Q: The target is a HAD family hydrolase from a Lachnospiraceae bacterium.

Target sequence: MEIIRLAFFDVDGVLSAPEYRDQGEAVIGFTEEGWQHWCEEEEEAGYRYCKPLPPVRTFAEARKKDGSRLFVLTATAGELETRAKVVFVREHYPNLFEAVIPVSHENQKVAVIRRMAKENGIPLTQCMLVEDTLSTLLKAHDAGICAVHVSNIFAGNVSG

Starting minibinder: MTEEDIFNSLPEGLAEKYLKLGTMTEADAKELKSLIDKLRETDDEEEEEKYDKRVKEIIRKALQ

Predicted structure:
Amino acid sequence: MEIIRLAFFDVDGVLSAPEYRDQGEAVIGFTEEGWQHWCEEEEEAGYRYCKPLPPVRTFAEARKKDGSRLFVLTATAGELETRAKVVFVREHYPNLFEAVIPVSHENQKVAVIRRMAKENGIPLTQCMLVEDTLSTLLKAHDAGICAVHVSNIFAGNVSG
Amino acid sequence: MTEEDIFNSLPEGLAEKYLKLGTMTEADAKELKSLIDKLRETDDEEEEEKYDKRVKEIIRKALQ
Repeated sequence: MEIIRLAFFDVDGVLSAPEYRDQGEAVIGFTEEGWQHWCEEEEEAGYRYCKPLPPVRTFAEARKKDGSRLFVLTATAGELETRAKVVFVREHYPNLFEAVIPVSHENQKVAVIRRMAKENGIPLTQCMLVEDTLSTLLKAHDAGICAVHVSNIFAGNVSG
Repeated sequence: MTEEDIFNSLPEGLAEKYLKLGTMTEADAKELKSLIDKLRETDDEEEEEKYDKRVKEIIRKALQ
């Protein structure tokens, strides 16, 4: 098992439900009621009806207990969305994440991880990205980053 | 499933994982593998968004 020194978590669909789907369809969720609530409150920046994802919180806590430094790495449209995400993370995941790192586009995430790994003298094989967007995970994987699709955290036999 | 299994469930191995778990149909697993191939081939952001969206739909079905 790889030693993970830096772990990066997305917000939408990872730390926060619901994940956006075109036409308001629920994508990843723990209860139908929670996803239904999100579908009714579509649109930008609003985390009013978003809920934390307990299995992801447990996974993040385990990474921190094992000595990983945790960061949120999230694409935002601007400062207002970034601030909303900071408030959400601070409220629902207190004392877990060192920073919320905004990028303007998903395609910037691997470059951010690479830069932070270099600054800390850490190989990319000791970095983890937790995501629900497969294109981003494939790019991270190709770079040597430990790419974890959030659904693996939800799989029914993860506790053993 | 162990933490190692979570870490080793690479993006390319998602379909095999869900087939082993019995939570994904053979048809959906085949489509998922095709979408992964398409994502590796495309340079177009609009196509990436479309394929990512379909992947999320397939995986959500497997999680129910």

All structures and binding outcomes here are computed, not measured.

Does the E3D/E12R variant lose affinity for the target?

A: Yes, it is predicted to lose affinity. The binder's Glu3 forms a salt bridge with target Arg63, which the shorter Asp3 gives up. Arg12 removes a like-charge pairing with target Asp142 but finds no steady partner. The lost bridge may be the cost, though the mutations are not separated. The starting design remains the parent sequence.

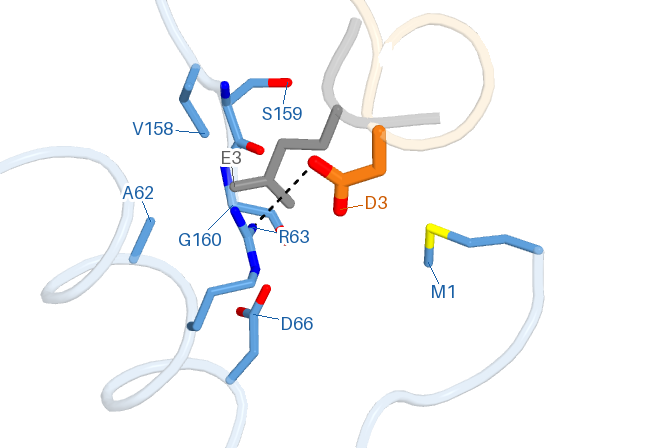
E3D near target Arg63 and Asp66, with the old side chain gray, the new one orange and target residues blue. Throughout, dashed lines are the polar contacts of just the one model drawn; the text follows the consensus of the predictions, so the two can differ.

Q: Were the binder to carry I6K/L14G, how would it fare against the parent sequence?

A: Likely worse. The binder's Ile6 rests against target Phe59, and its Leu14 against target His149. Charged Lys6 and side-chain-free Gly14 give up that packing, and the binder shifts position. Glycine may also loosen the second helix.

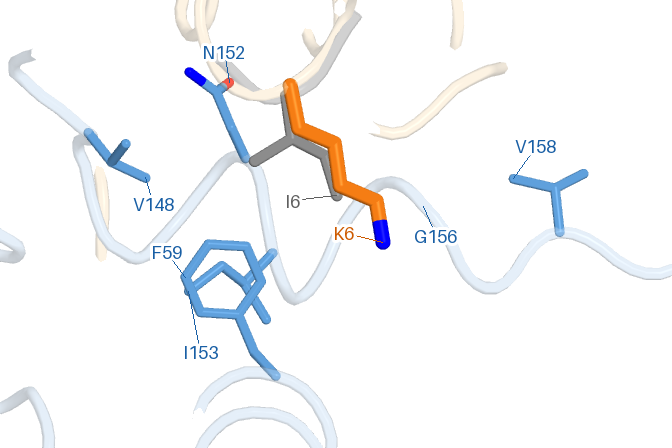
I6K beside target Phe59, Val148 and Asn152.

Q: Does L14I/K17I retain, exceed or fall short of the parent sequence's binding?

A: It falls short in the prediction. The binder's Ile14 still meets target His149, and position 17 only grazes target Asn152 either way. Other contacts disappear, including binder Ile6 with target Phe59. Isoleucine branches close to the backbone, which may alter how the helix sits.

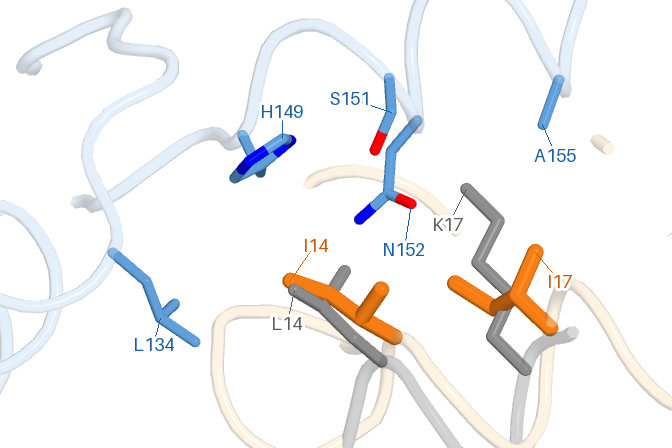
L14I/K17I near target His149, Asn152 and Ala155.

Q: Assuming L10P/K50E were built, would it beat the parent sequence?

A: Most likely, yes. The binder's Pro10 lies against target His141 as leucine does, while position 50 has no steady contact in either form. Binder Ile6 gains packing with target Val148, and binder Glu48 with target Ser135, though some contacts fade elsewhere. Proline may stiffen the loop before the second helix, but neither mutation can take sole credit. This design becomes the parent sequence.

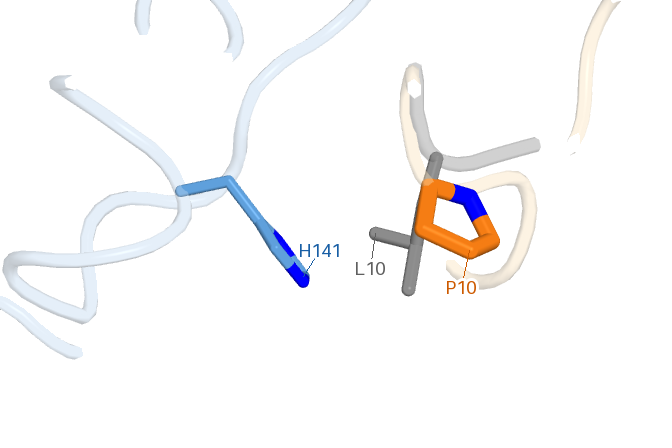
L10P next to target His141.

Q: Would swapping the parent sequence for L14F/L39V improve our hit?

A: No, a setback is predicted. The binder's Phe14 keeps target His149, and its Val39 keeps target Leu134, Ser135 and Leu138. However, binder Pro11 trades target His141 and Ala147 for Leu134. The larger ring or the smaller valine may change how the helices settle.

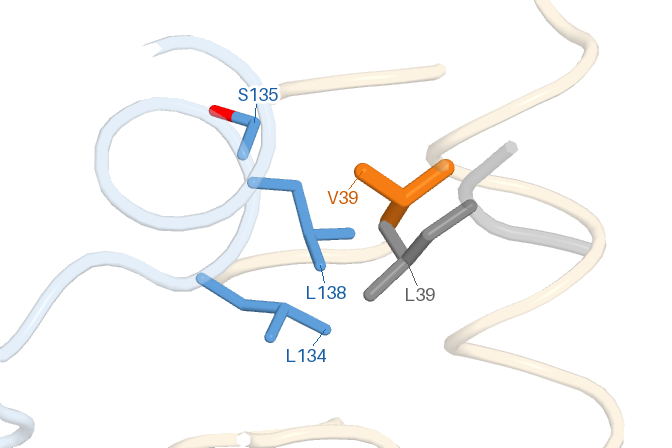
L39V facing target Leu134, Ser135 and Leu138.

Q: Does E45Q/Q64N lose affinity?

A: No, predicted affinity is about the same. At binder position 45, a hydrogen bond to target Asn107 gives way to one with His105, so a neutral amide seems adequate. The binder's terminal Asn64 newly reaches target Thr31 and the backbone of Phe30, with no net benefit. The parent sequence stays.

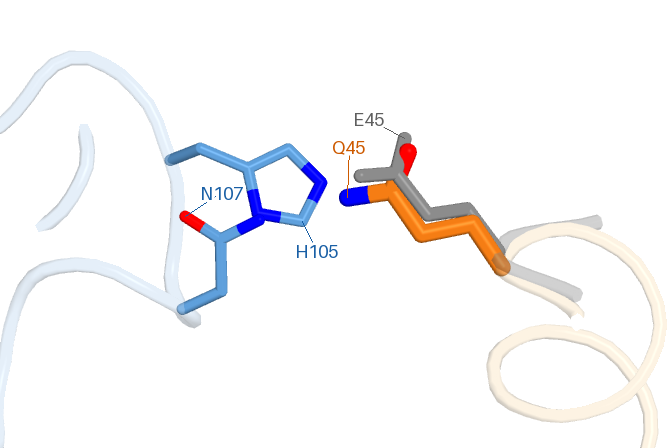
E45Q beside target His105 and Asn107.

Q: How would a binder carrying F7W/E12Q fare?

A: Likely worse than the parent sequence. The binder's Phe7 nestles among target Met1, Phe59, Arg63 and Met128, and the bulkier Trp7 loses Phe59. Binder Gln12 adds a hydrogen bond to target His141, yet the pair still does worse, perhaps because tryptophan fits awkwardly.

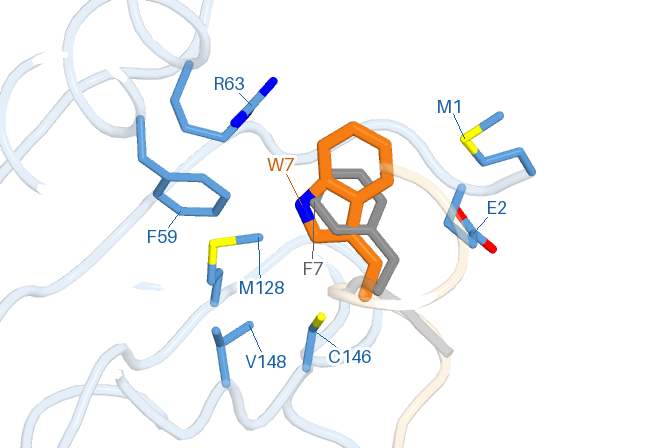
F7W among target Met1, Phe59, Arg63 and Met128.

Q: Does I6A/K56M retain, exceed or fall short of the parent sequence's binding?

A: It is expected to fall short. The binder's small Ala6 keeps target Phe59 but loses Val148 and Asn152. In its fourth helix, Met56 still touches target Asp132 but lacks lysine's hydrogen bond to Thr133. Either loss could matter.

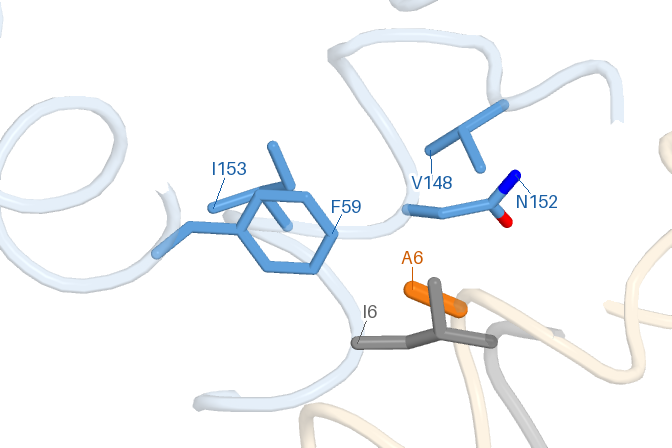
I6A near target Phe59, Val148 and Asn152.

Q: If E48Q/D52N were built, would it beat the parent sequence?

A: Probably not; it would fall short. Neutral Gln48 on the binder loses the salt bridge to target Lys139. Binder Asn52 keeps aspartate's hydrogen bonds to target Ser135, though both residues stop packing against that serine. The missing charges are a plausible cause.

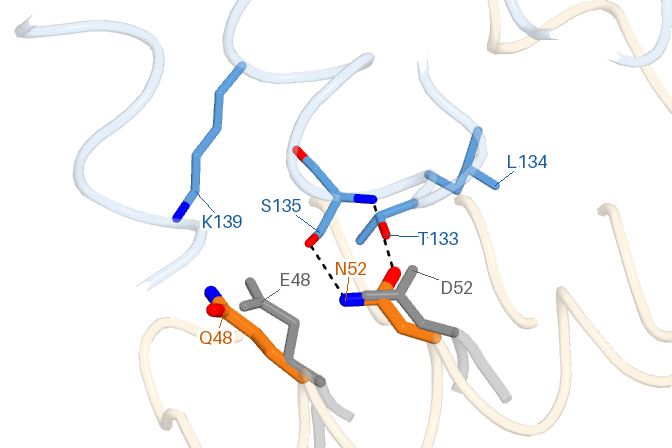
E48Q/D52N facing target Thr133, Ser135 and Lys139.

Q: Would switching to A15P/A29G improve our hit?

A: Yes, an improvement is predicted. Neither binder position, in the second and third helices, touches the target steadily before or after, so contacts do not explain it. Both residues usually disfavor helices and might subtly reshape the binder. This design becomes the parent sequence.

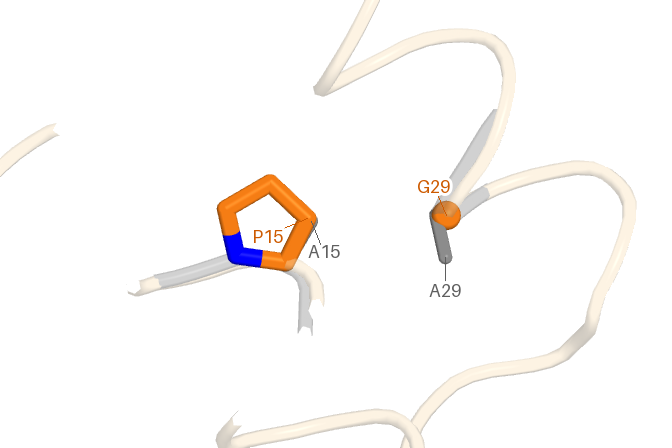
A15P/A29G, with no target residue close enough to draw.

Q: Does F7R/E12D lose affinity?

A: No, modelled affinity is roughly preserved. The binder's Arg7 leaves target Phe59, Arg63 and Met128, but keeps Met1 and Ile4, adds Cys146 and hydrogen-bonds to the Glu2 backbone. Binder Asp12 draws back from target Leu138. Arginine's new contacts may compensate, suggesting an aromatic ring is not essential. The parent sequence stays.

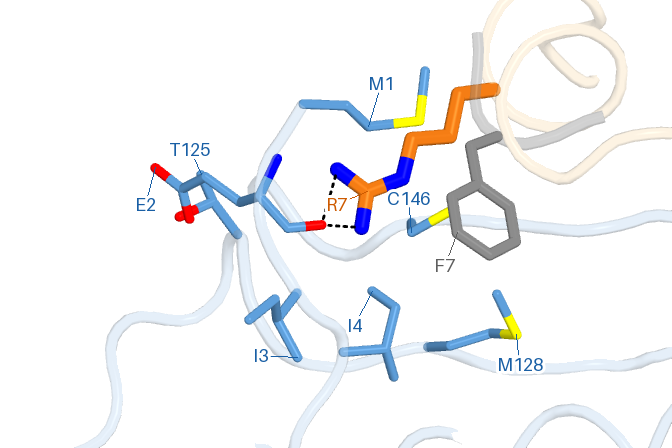
F7R near target Met1, Glu2, Ile4 and Cys146.

Q: How would the binder fare with E12R/E45D?

A: Likely worse than the parent sequence. The binder's Arg12 only brushes target Leu138, where glutamate packs. Binder Glu45 here hydrogen-bonds to target His105 and Asn107, whereas Asp45 merely touches His105. Since the design with Gln45 holds level, length may matter more than charge there.

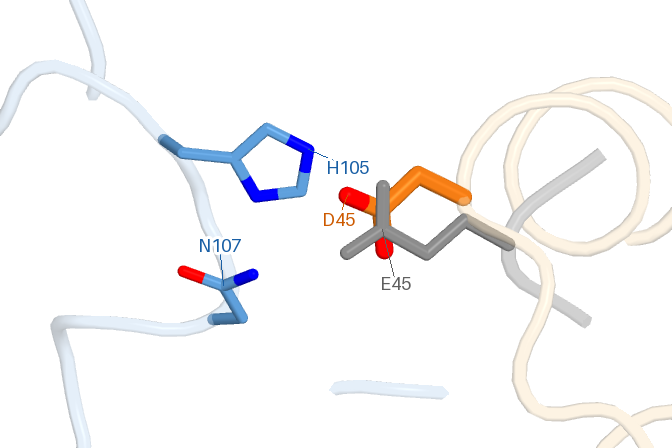
E45D beside target His105 and Asn107.

Q: Does L14M/L21V retain, exceed or fall short of the parent sequence's binding?

A: It falls far short in the prediction. The binder's Met14 still lies against target His149, and Val21 loses only a glancing touch with target Asn157 and Val158. Those contacts do not explain so large a drop.

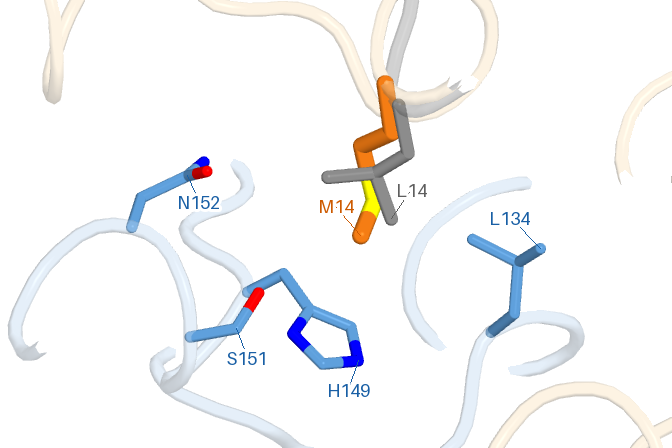
L14M near target Leu134 and His149.

Q: Assuming L39I/K56R were built, would it beat the parent sequence?

A: Probably not; they would be about even. The binder's Ile39 covers target Leu134, Ser135 and Leu138 as leucine does. Binder Arg56 keeps the hydrogen bond to target Thr133 and forms a salt bridge with Asp132. Both mutations conserve the chemistry, and the parent sequence stays.

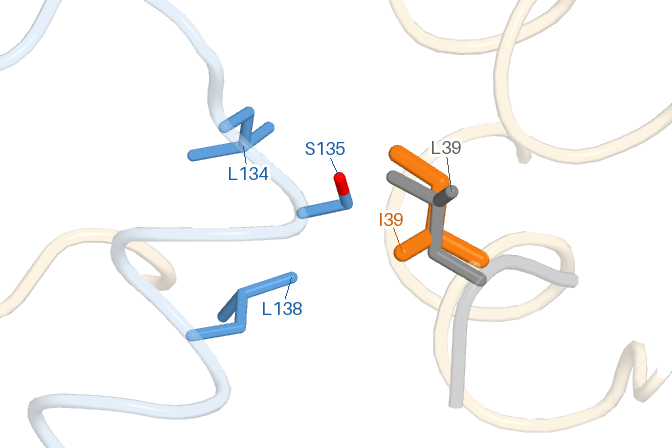
L39I facing target Leu134, Ser135 and Leu138.

Q: Would moving to P10D/L14K improve our hit?

A: No, a large setback is predicted. Charges replace the nonpolar binder residues that rest on target His141 and His149. Burying them could be costly, but this design has no reliably predicted position on the target, so its contacts are unknown.

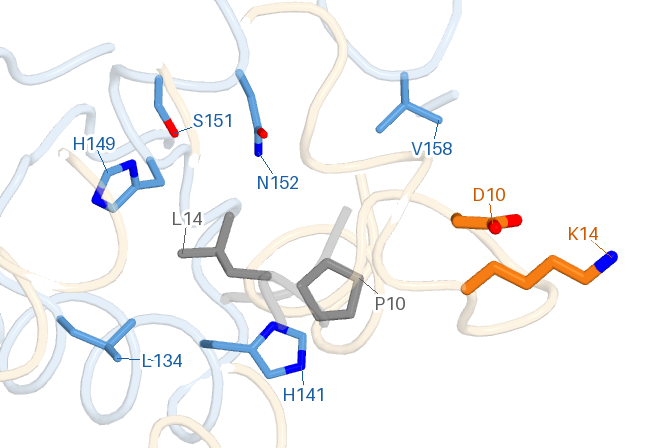
P10D/L14K laid onto the parent sequence's pose, near target His141 and His149.

Q: Does P10M/I36F lose affinity?

A: Yes, a great deal, as computed. The binder's Met10 keeps target His141, but neighboring Pro11 loses it. In the binder's third helix, Ile36 spans target Leu134 and Leu138, while Phe36 meets only Leu134. A looser loop, an ill-fitting ring or both could be responsible.

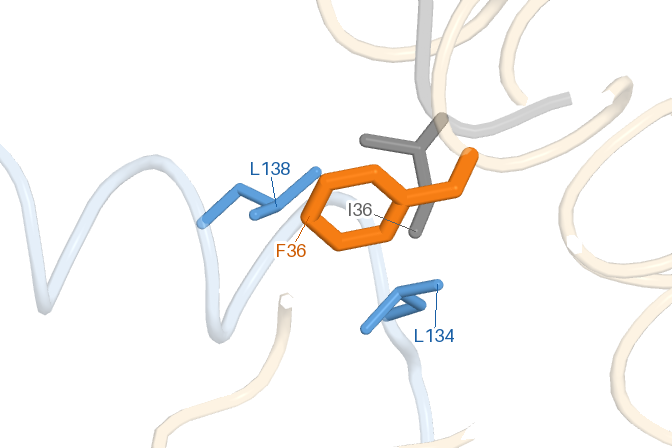
I36F beside target Leu134 and Leu138.

Q: Were the binder to carry E12M/L21I, how would it fare?

A: Likely on par with the parent sequence, which stays. The binder's Met12 keeps target Leu138 and adds His141, while Pro10 loses that histidine, possibly an even trade. Binder Ile21 drops the faint touch with target Asn157 and Val158 at no evident cost.

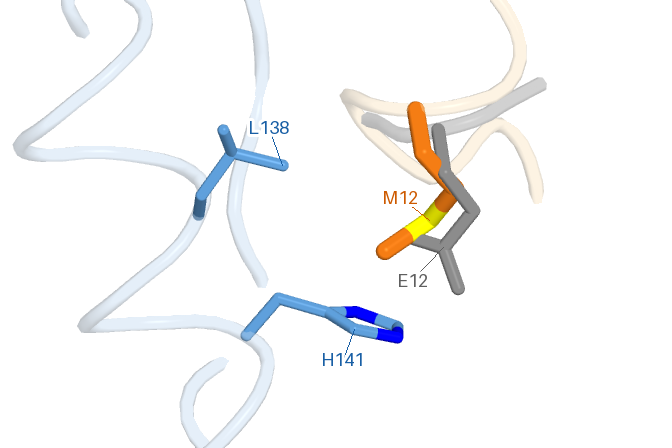
E12M next to target Leu138 and His141.

Q: Which design is best overall?

A: The one carrying L10P/A15P/A29G/K50E. It is predicted to bind far better than the start, with a confidently modelled interface.

Final sequence: MTEEDIFNSPPEGLPEKYLKLGTMTEADGKELKSLIDKLRETDDEEEEEEYDKRVKEIIRKALQ

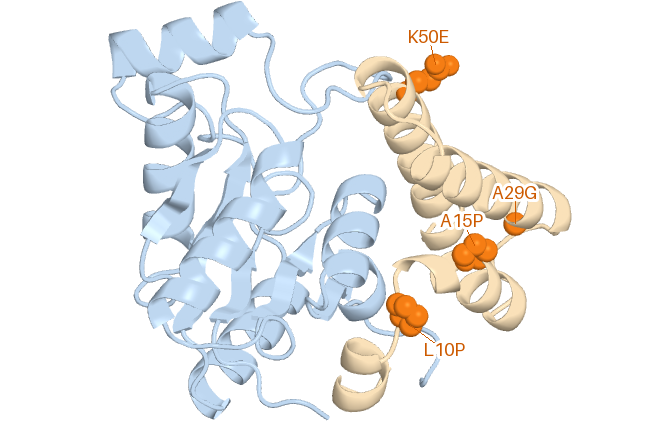
The final complex, with the target pale blue, the binder pale orange and side chains that differ from the start as orange spheres.

Q: What does this target want from a binder?

A: The predictions favor a nonpolar core with polar edges, though paired mutations make each position's role an inference. Binder Pro11, Ile36, Leu39 and Val55 cover the patch around target Leu134 and Leu138, with isoleucine tolerated at 39. Binder Ile6 and Phe7 cover target Phe59, and Pro10 rests on target His141. Leucine is favored at binder position 14, against target His149: every design replacing it does worse.

At the edges, the predictions favor keeping binder Glu3 against target Arg63, Glu48 against target Lys139 and Asp52 against target Ser135. Binder position 45 suits glutamate or glutamine, reaching toward target His105 and Asn107, and position 56 suits lysine or arginine beside target Asp132 and Thr133. Binder Pro15, Gly29 and Glu50 accompany the predicted gains without steady target contact.

The predictions argue against charges at binder positions 6, 10 and 14, larger rings at 7 and 36, arginine at 12, shorter side chains at 3, 6, 39 and 45, and neutralizing 48 and 52 together.